A phenylalanine sits on a loop between a helix and a strand in our target, a transcriptional repressor from Clostridia. Several parts of the starting minibinder gather around its ring.

Target sequence: MSERGRYRTKQQEIILNCLKKQESRFLTVEQFMDRLREEGVHVGQTTIYRGLERLAEDGEVMKLPSEDGSRIRYCYADKEELGKPGKLVCLRCGRFIPLECSRLDDLFRHICEEHGFELDKRHMVLYGYCGCRKDE

Starting binder: GKNRLNGGGIMKMRAYYRDKKTGKRKYVDILIYKPPDSDDPDDLSFELTNVDSDKVRRKALKLIKDRKFRRLVMEIFKENQ

In silico complex, binder last:
């Protein structure tokens, strides 16, 4: 007998529940392991990485590069955020908000009509530094 | 709500196209760097990844040199500062 809710592993459930607590913040695998250890959960780095990658493939987790581009950060993909094009991400603190741009449709149209490319709105991200971390 | 970025930034986008040989969709990733001290579209710099042929590279280079493209990208950066 097959039940659809049973296809998510217990590891994936642990990872996802912890990510939901991080308040729209992108974390590296190391940062995420620190958060799990604070909750008394001890899971190997490879297992966490695989779980995060699988959740990202399933659309439950979003991926973004770290500040120096050397690592990947992960965040819970809230259902409301999944339906919105683009994201504005602080490279230092990892917080994100929906990208606001009145010109996005014009950009997409221009690229398609004049250059023959189609953009995937879900992959459009604007990275920068917000004021929240100037005083680190 | 107001979005705030301090001057500079990086924009990432994925640009899809159809490979004439295989009929499959492929893509190029475009990274766009805005210096924190300039709002001049000519000061934007670009990095292309997942480029698998000289033909695709030339097509992507025409895009990043396009004046309207650069202006629209800069407007997006400025609107989110």
């Amino acid at each position: 007998m097959s039940e659809r809710g049973r296809y998510r592993t217990k590891q994936q459930e642990i990872i996802l529940n912890c990510l939901k607590k991080q308040e729209s913040r992108f974390l590296t695998v190391e940062q995420f392991m620190d958060r799990l250890r604070e909750e008394g959960v001890h899971v190997g780095q490879t297992t966490i990485y695989r779980g995060l990658e699988r959740l990202a493939e399933d659309g439950e987790v979003m991926k973004l590069p770290s500040e120096d581009g050397s690592r990947i950060r992960y965040c819970y993909a809230d259902k409301e955020e999944l339906g919105k094009p683009g994201k504005l991400v602080c490279l230092r603190c990892g917080r994100f908000i929906p990208l606001e741009c009145s010109r996005l449709d014009d950009l997409f149209r221009h690229i398609c009509e004049e250059h023959g490319f189609e953009l995937d709105k879900r992959h459009m991200v604007l990275y920068g530094y917000c004021g929240c971390r100037k005083d680190e | 709500g107001k979005n705030r970025l301090n001057g500079g930034g990086i924009m990432k986008m994925r640009a899809y196209y159809r490979d004439k040989k295989t009929g499959k969709r492929k893509y190029v990733d475009i990274l766009i760097y805005k210096p924190p001290d300039s709002d001049d579209p000519d000061d934007l710099s670009f990095e292309l990844t997942n480029v698998d042929s000289d033909k695709v590279r030339r097509k992507a280079l025409k895009l990043i040199k396009d004046r309207k493209f650069r202006r629209l990208v800069m407007e997006i950066f400025k609107e989110n500062q």

That phenylalanine is the target's Phe117. The binder's first strand pairs with the target's backbone nearby, while its second helix lies along the target's Arg103 to Ile111. Each design alters the best binder so far, called the working design, and is compared with it. Every structure and binding outcome here is computed, and none is measured.

## Design 1

The binder's Ala15 touches the target's Phe117, Phe69 meets Leu107 and Ile111, and Leu72 meets Arg103, Asp106 and Leu107. What does A15I/F69L/L72S do?

Prediction: Binding is greatly diminished, and no reliable complex emerges. Shrinking two hydrophobic helix residues may undermine the interface, though none of the substitutions is tested alone.

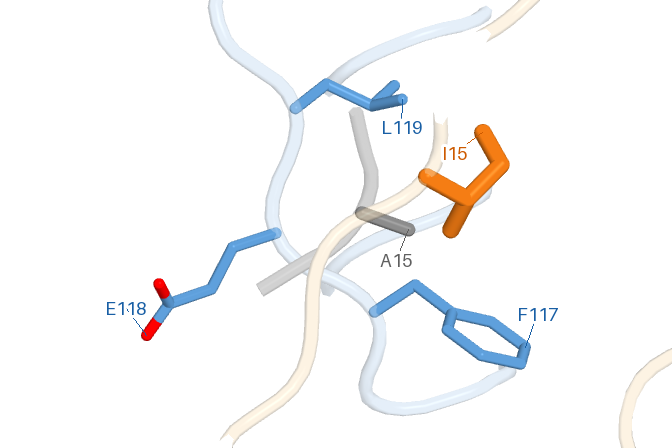
A15I beside the target's Phe117, Glu118 and Leu119, with the old side chain gray, the new one orange and target residues blue. The close-ups each come from a single predicted structure, whose polar contacts are dashed; a bond that most other predictions lack is treated as absent in the text.

## Design 2

On the binder's first strand, Ala15 reaches only the target's Phe117. How does A15L fare?

Prediction: It boosts binding and becomes the working design. Leucine touches the target's Ile111 and Leu119 as well as Phe117, probably filling hydrophobic space that a methyl group leaves empty.

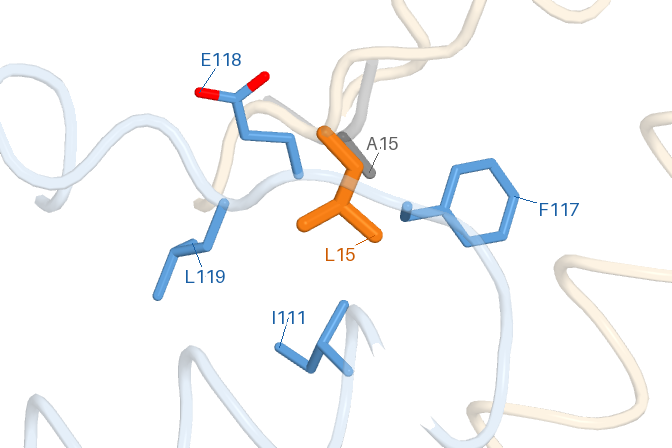
A15L with the target's Ile111, Phe117, Glu118 and Leu119.

## Design 3

The binder's loop residue Asn6 pairs backbones with the target's Tyr129. Does N6R matter?

Prediction: Binding is essentially unchanged, so the working design stays. Arginine keeps the same hydrogen bonding, which needs no particular side chain.

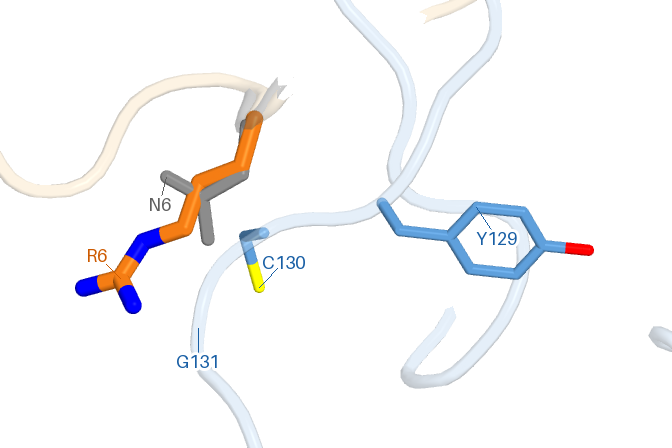
N6R near the target's Tyr129, Cys130 and Gly131.

## Design 4

The binder's Asn6 and Lys12 bond through their backbones to the target's Tyr129 and Val125, and Ala60, in the first helix, grazes Phe117. What follows from N6R/K12R/A60L?

Prediction: Binding holds level, and the trio is set aside. Arg12 adds contact with the target's Pro65 and Leu60 rests against Phe117, but more contact brings no evident benefit.

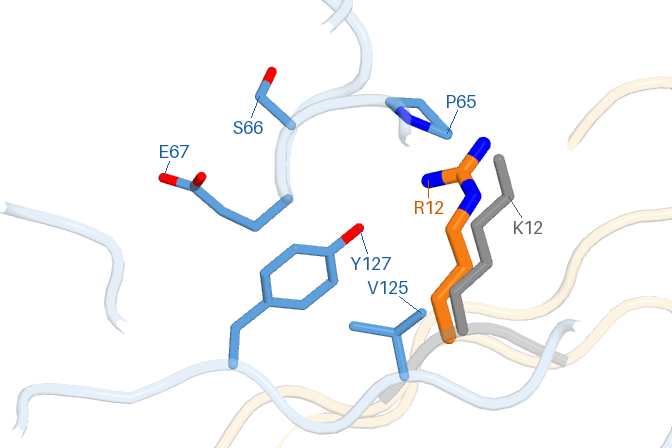
K12R with the target's Pro65, Ser66, Glu67, Val125 and Tyr127.

## Design 5

The binder's Tyr16 pairs backbones with the target's Glu118, and both touches and hydrogen-bonds to Asp120. What about Y16H?

Prediction: There is little change, and tyrosine stays. Histidine preserves all these contacts, suggesting that either polar ring serves here.

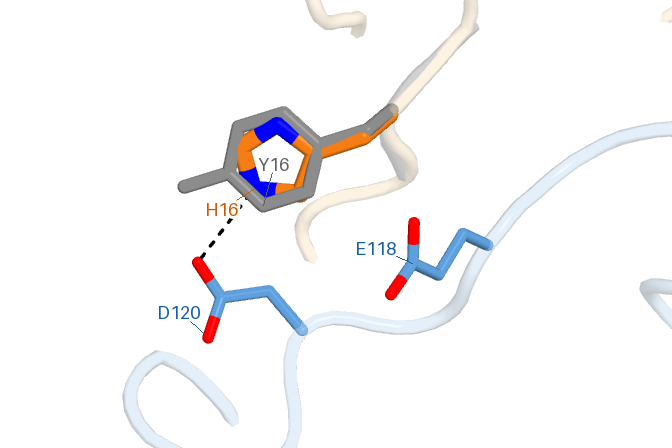
Y16H beside the target's Glu118 and Asp120.

## Design 6

The binder's Leu15 contacts the target's Ile111, Phe117 and Leu119. Asn80, in the second helix, touches Leu88, Glu100 and Leu126 and bonds to the Glu100 backbone. Where does L15A/N80Y lead?

Prediction: The pair diminishes binding and is dropped. Tyr80 keeps the hydrogen bond and reaches the target's Leu99 and Cys101, but Ala15 retains only Phe117. Undoing design 2 could explain the loss, leaving tyrosine's own effect uncertain.

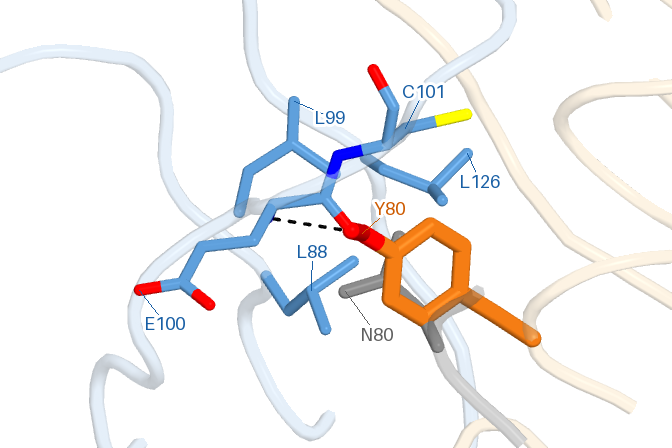
N80Y among the target's Leu88, Leu99, Glu100, Cys101 and Leu126.

## Design 7

Along the binder's second helix, Phe69 meets the target's Leu107 and Ile111, Ile76 meets Cys101, and Glu79 touches Glu100 and Cys101 while hydrogen-bonding to Ser102. What comes of F69V/I76H/E79L?

Prediction: Binding falls sharply, with no dependable placement of the binder, and the set is discarded. Less hydrophobic bulk at 69, a polar ring at 76 and the loss of a hydrogen-bonding side chain at 79 could each contribute.

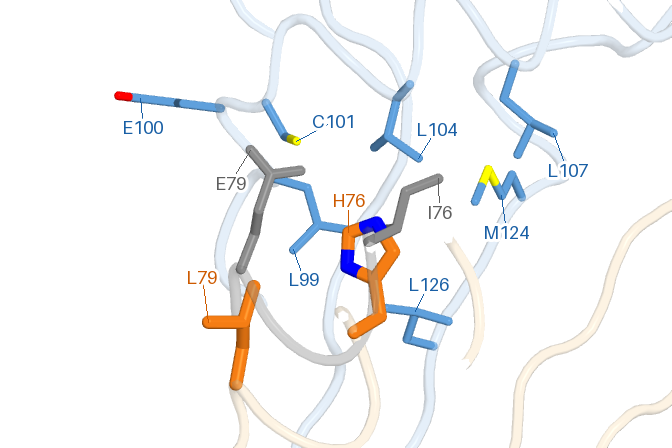
I76H and E79L near the target's Leu99, Glu100, Cys101, Leu104 and Leu107.

## Design 8

The binder's Asn6 pairs with the target's Tyr129, while Leu48, on the third strand, has no lasting target contact. What happens with N6R/L48P?

Prediction: Binding is boosted, and both substitutions enter the working design. Neither residue gains a contact, but the binder's Leu5 leaves the target's Leu126, Tyr127 and Gly128 for Cys90 and Arg95, and Asn3 bonds to Arg95. Since N6R alone was neutral, proline or the combination may act indirectly by resettling this loop.

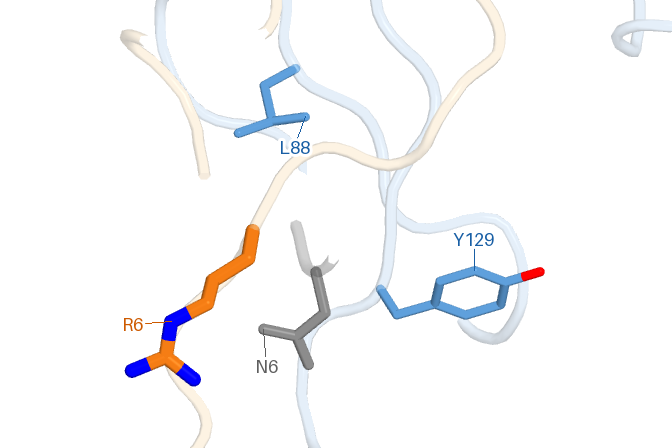
N6R near the target's Leu88 and Tyr129, with the old binder overlaid on the new pose.

## Design 9

In the binder's first helix, Lys59 lies against the target's Gly116 and Phe117 and bonds to the Gly116 backbone. How does K59M turn out?

Prediction: Binding is diminished, so lysine remains. Methionine keeps Phe117 but cannot donate that hydrogen bond, and the binder's Asn3 and Leu5 lose their hold on the target's Arg95. Either loss may matter in this setting.

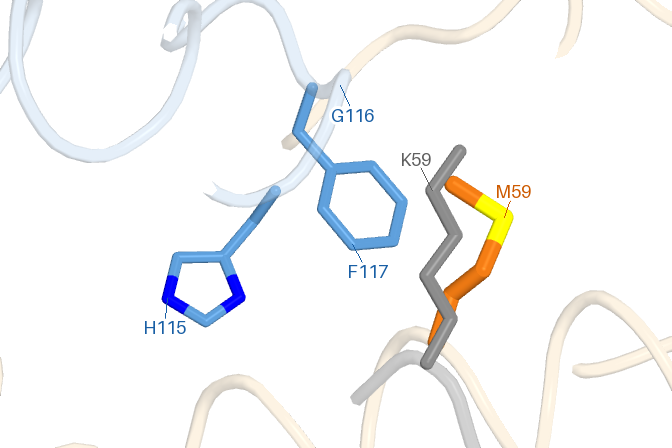
K59M beside the target's His115, Gly116 and Phe117.

## Design 10

The binder's Lys12 pairs with the target's Val125, Val56 in the first helix has no steady partner, and Lys59 engages Gly116 and Phe117. What should we expect from K12R/V56A/K59M?

Prediction: Together they boost binding and form the new working design. Arg12 touches the target's Pro65 and hydrogen-bonds to Tyr127 and the backbones of Ser66 and Glu67. The binder's Lys62 gains bonds to the target's Glu114 and His115. These may offset the bond that Met59 lacks. Yet K12R was part of a neutral design and K59M alone was unfavorable, so the gain seems to depend on context.

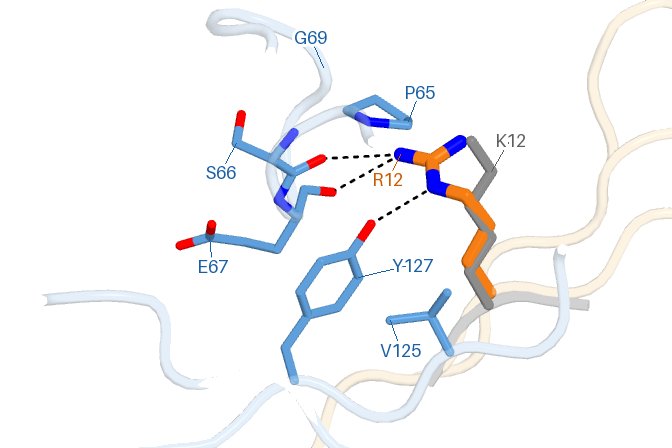
K12R with the target's Pro65, Ser66, Glu67, Gly69, Val125 and Tyr127.

## Design 11

The binder's Lys68 leans on the target's His110, and Ile76 nestles among Leu99, Cys101 and Met124. What is the effect of K68R/I76W?

Prediction: The pair strongly diminishes binding and is not kept. Arg68 still meets His110, while Trp76 trades Cys101 for Leu104 and a bond to the Glu100 backbone. The binder's Asn3 and Leu5 lose contacts too. The large indole may disturb the fit, although it is not tested alone.

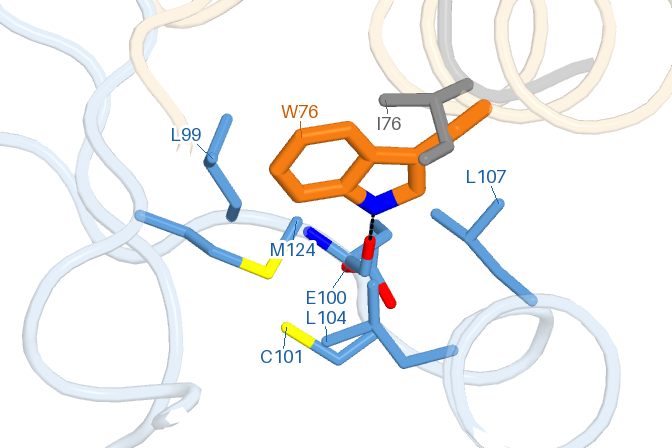
I76W among the target's Leu99, Glu100, Cys101, Leu104, Leu107 and Met124.

## Design 12

Lys55, in the binder's first helix, makes no consistent target contact. Does reversing its charge with K55E register?

Prediction: Binding stays about the same, and lysine is retained. Glutamate finds no partner either, which probably explains the indifference.

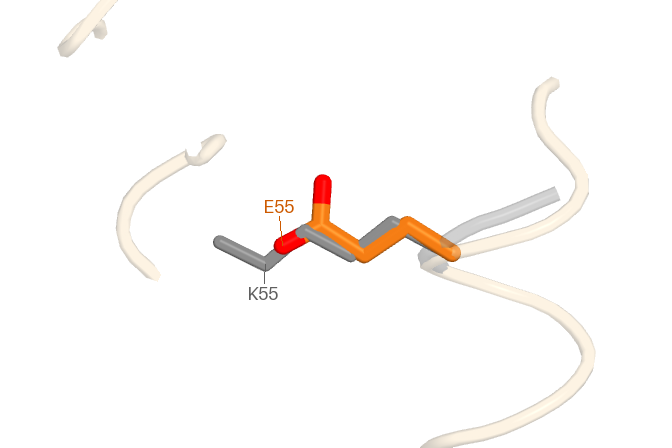
K55E, with no target residue close enough to draw.

## Design 13

The binder's loop residue Gly8 pairs backbones with the target's Tyr127, and Met11, on the first strand, touches Leu126. What does G8R/M11Y bring?

Prediction: A large drop in binding rules it out. The binder shifts, Arg8 loses the backbone pairing, and Tyr11 meets the target's Gly128 instead of Leu126. The loop may need glycine's flexibility, or the ring may not fit where methionine does.

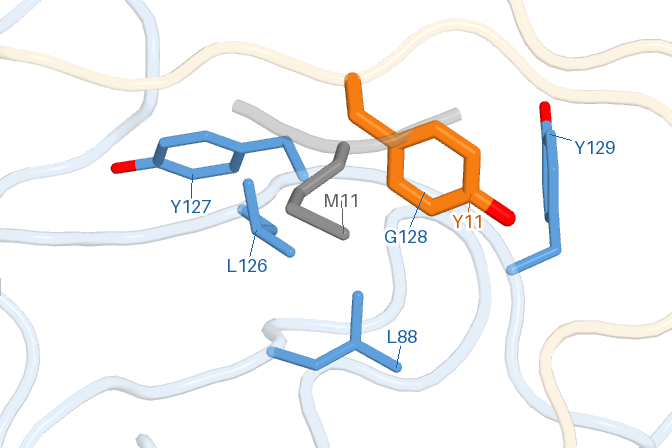
M11Y near the target's Leu88 and Leu126 through Tyr129, with the old binder overlaid on the new pose.

## Design 14

The binder's loop residue Arg4 pairs backbones with the target's Gly131, Ala60 grazes Phe117, and Glu75 in the second helix forms a salt bridge with Arg103. How does R4Q/A60L/E75Q compare?

Prediction: It diminishes binding, and the working design stands. Gln4 loses the backbone bond, and neutral Gln75 touches Arg103 without the salt bridge. These losses seem likelier causes than Leu60, which meets Phe117 and also appeared in neutral design 4.

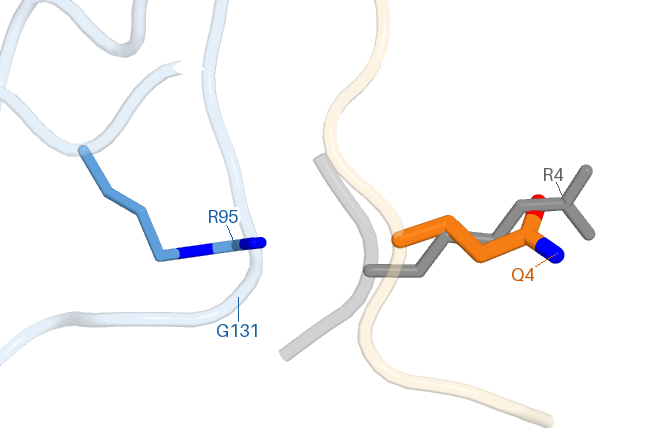
R4Q near the target's Arg95 and Gly131.

## Design 15

The binder's Lys65, in the first helix, has no regular target partner. What does K65S change?

Prediction: Binding hardly moves, and the substitution is left behind. Serine also stays clear of the target, so side-chain length appears unimportant here.

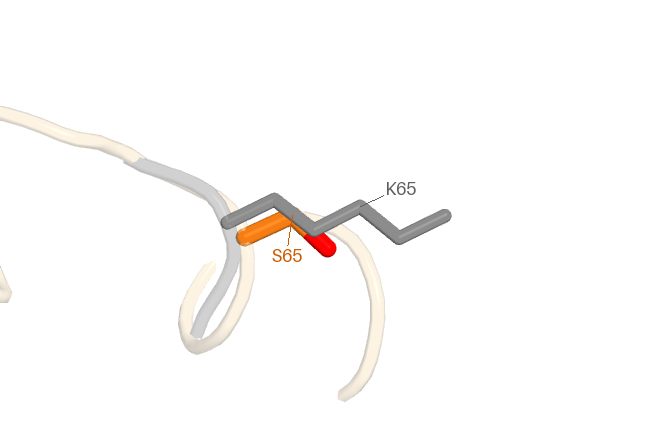
K65S, with no target residue within drawing range.

## Design 16

The binder's Arg12 engages the target's Pro65, Ser66, Glu67, Val125 and Tyr127. Asn80 touches Leu99, Glu100 and Leu126 and bonds to the Glu100 backbone. What results from R12E/N80F?

Prediction: Binding is heavily diminished, so neither is adopted. Glu12 keeps Val125 and Tyr127 but loses the loop from Pro65 to Glu67, plausibly because a carboxylate cannot donate hydrogen bonds and repels Glu67. Phe80 reaches Leu88 and Cys101 but gives up the Glu100 bond. Both may contribute.

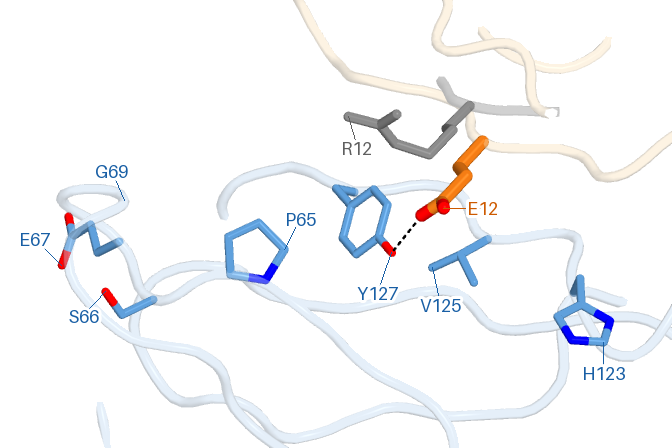
R12E with the target's Pro65, Ser66, Glu67, His123, Val125 and Tyr127.

## Design 17

The binder's Glu47, on the third strand, and Asp52, in a loop, lack steady target contacts, while Ala60 skims Phe117. What do we get from E47K/D52S/A60L?

Prediction: Binding is much as before, and the working design is unchanged. Lys47 and Ser52 remain uninvolved. Leu60 again meets the target's Phe117 without apparent reward, perhaps because the ring is already well covered.

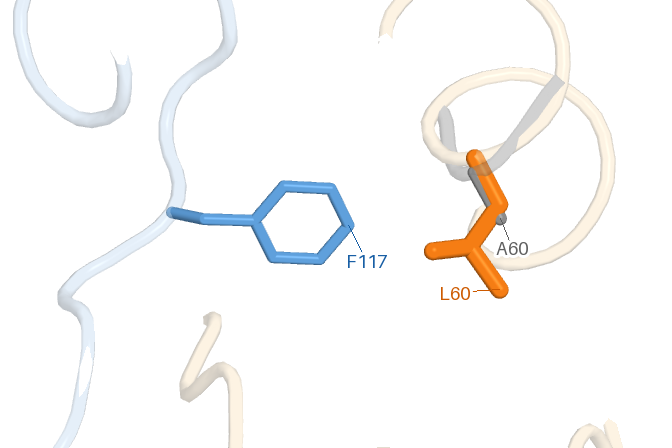
A60L beside the target's Phe117.

## Design 18

The binder's Asn3 bonds to the target's Arg95, Leu5 sits among Leu88, Val89, Cys90, Arg95, Phe96, Ile97 and Tyr129, and Met59 touches Phe117. How does N3T/L5V/M59F do?

Prediction: Binding is diminished by a wide margin, and the trio is rejected. Phe59 adds the target's His115, but the binder shifts, Thr3 and Val5 disengage, and Arg6 and Gly8 lose their backbone pairing. Valine may be too short to anchor the loop, though its effect is not isolated.

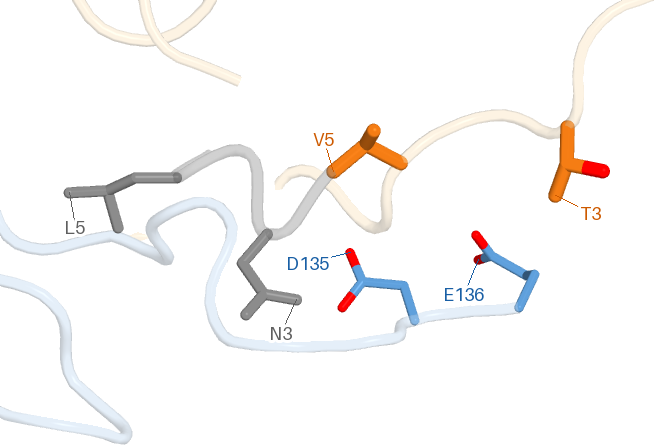
L5V and N3T with the target's Asp135 and Glu136, the old binder overlaid on the new pose.

## The resulting binder

Design 10 is the best overall. It carries N6R/K12R/A15L/L48P/V56A/K59M and is predicted to bind far better than the start, with a confidently modelled interface.

Final binder: GKNRLRGGGIMRMRLYYRDKKTGKRKYVDILIYKPPDSDDPDDLSFEPTNVDSDKARRMALKLIKDRKFRRLVMEIFKENQ

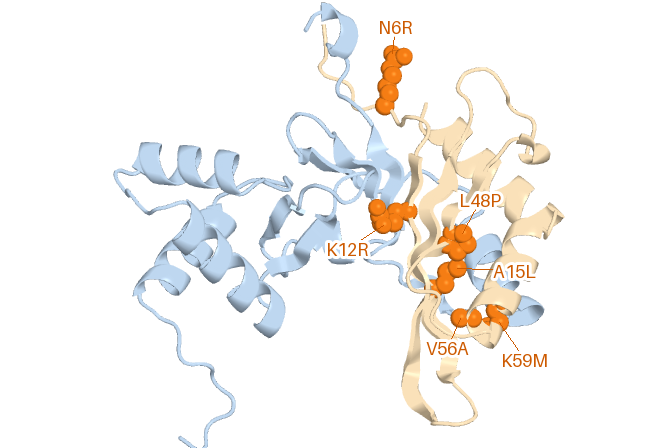
The final complex, with the target pale blue, the binder pale orange and side chains that differ from the start as orange spheres.

The predictions favor a binder whose first strand and preceding loop pair with the target's backbone from Glu118 to Gly131. The clearest side-chain preference is leucine at binder position 15, against the target's Ile111, Phe117 and Leu119. With less direct support, they favor leucine at 5 near the target's Cys90, glycine at 8, methionine at 11 and a long hydrogen-bond donor such as arginine at 12.

On the binder's second helix, the favored pattern is hydrophobic Phe69, Leu72 and Ile76, with polar Glu75, Glu79 and Asn80 serving the target's Arg103, Ser102 and Glu100. Binder positions 47, 52, 55 and 65 appear tolerant, and 16 accepts either polar ring tried.

The predictions discourage shrinking the binder's hydrophobic anchors, placing rings at 11, 76 or 80, and putting an acid at 12, though all these warnings come from combined substitutions. They also discourage removing the hydrogen-bond donor at 59 on its own, since methionine there is favored only alongside other changes.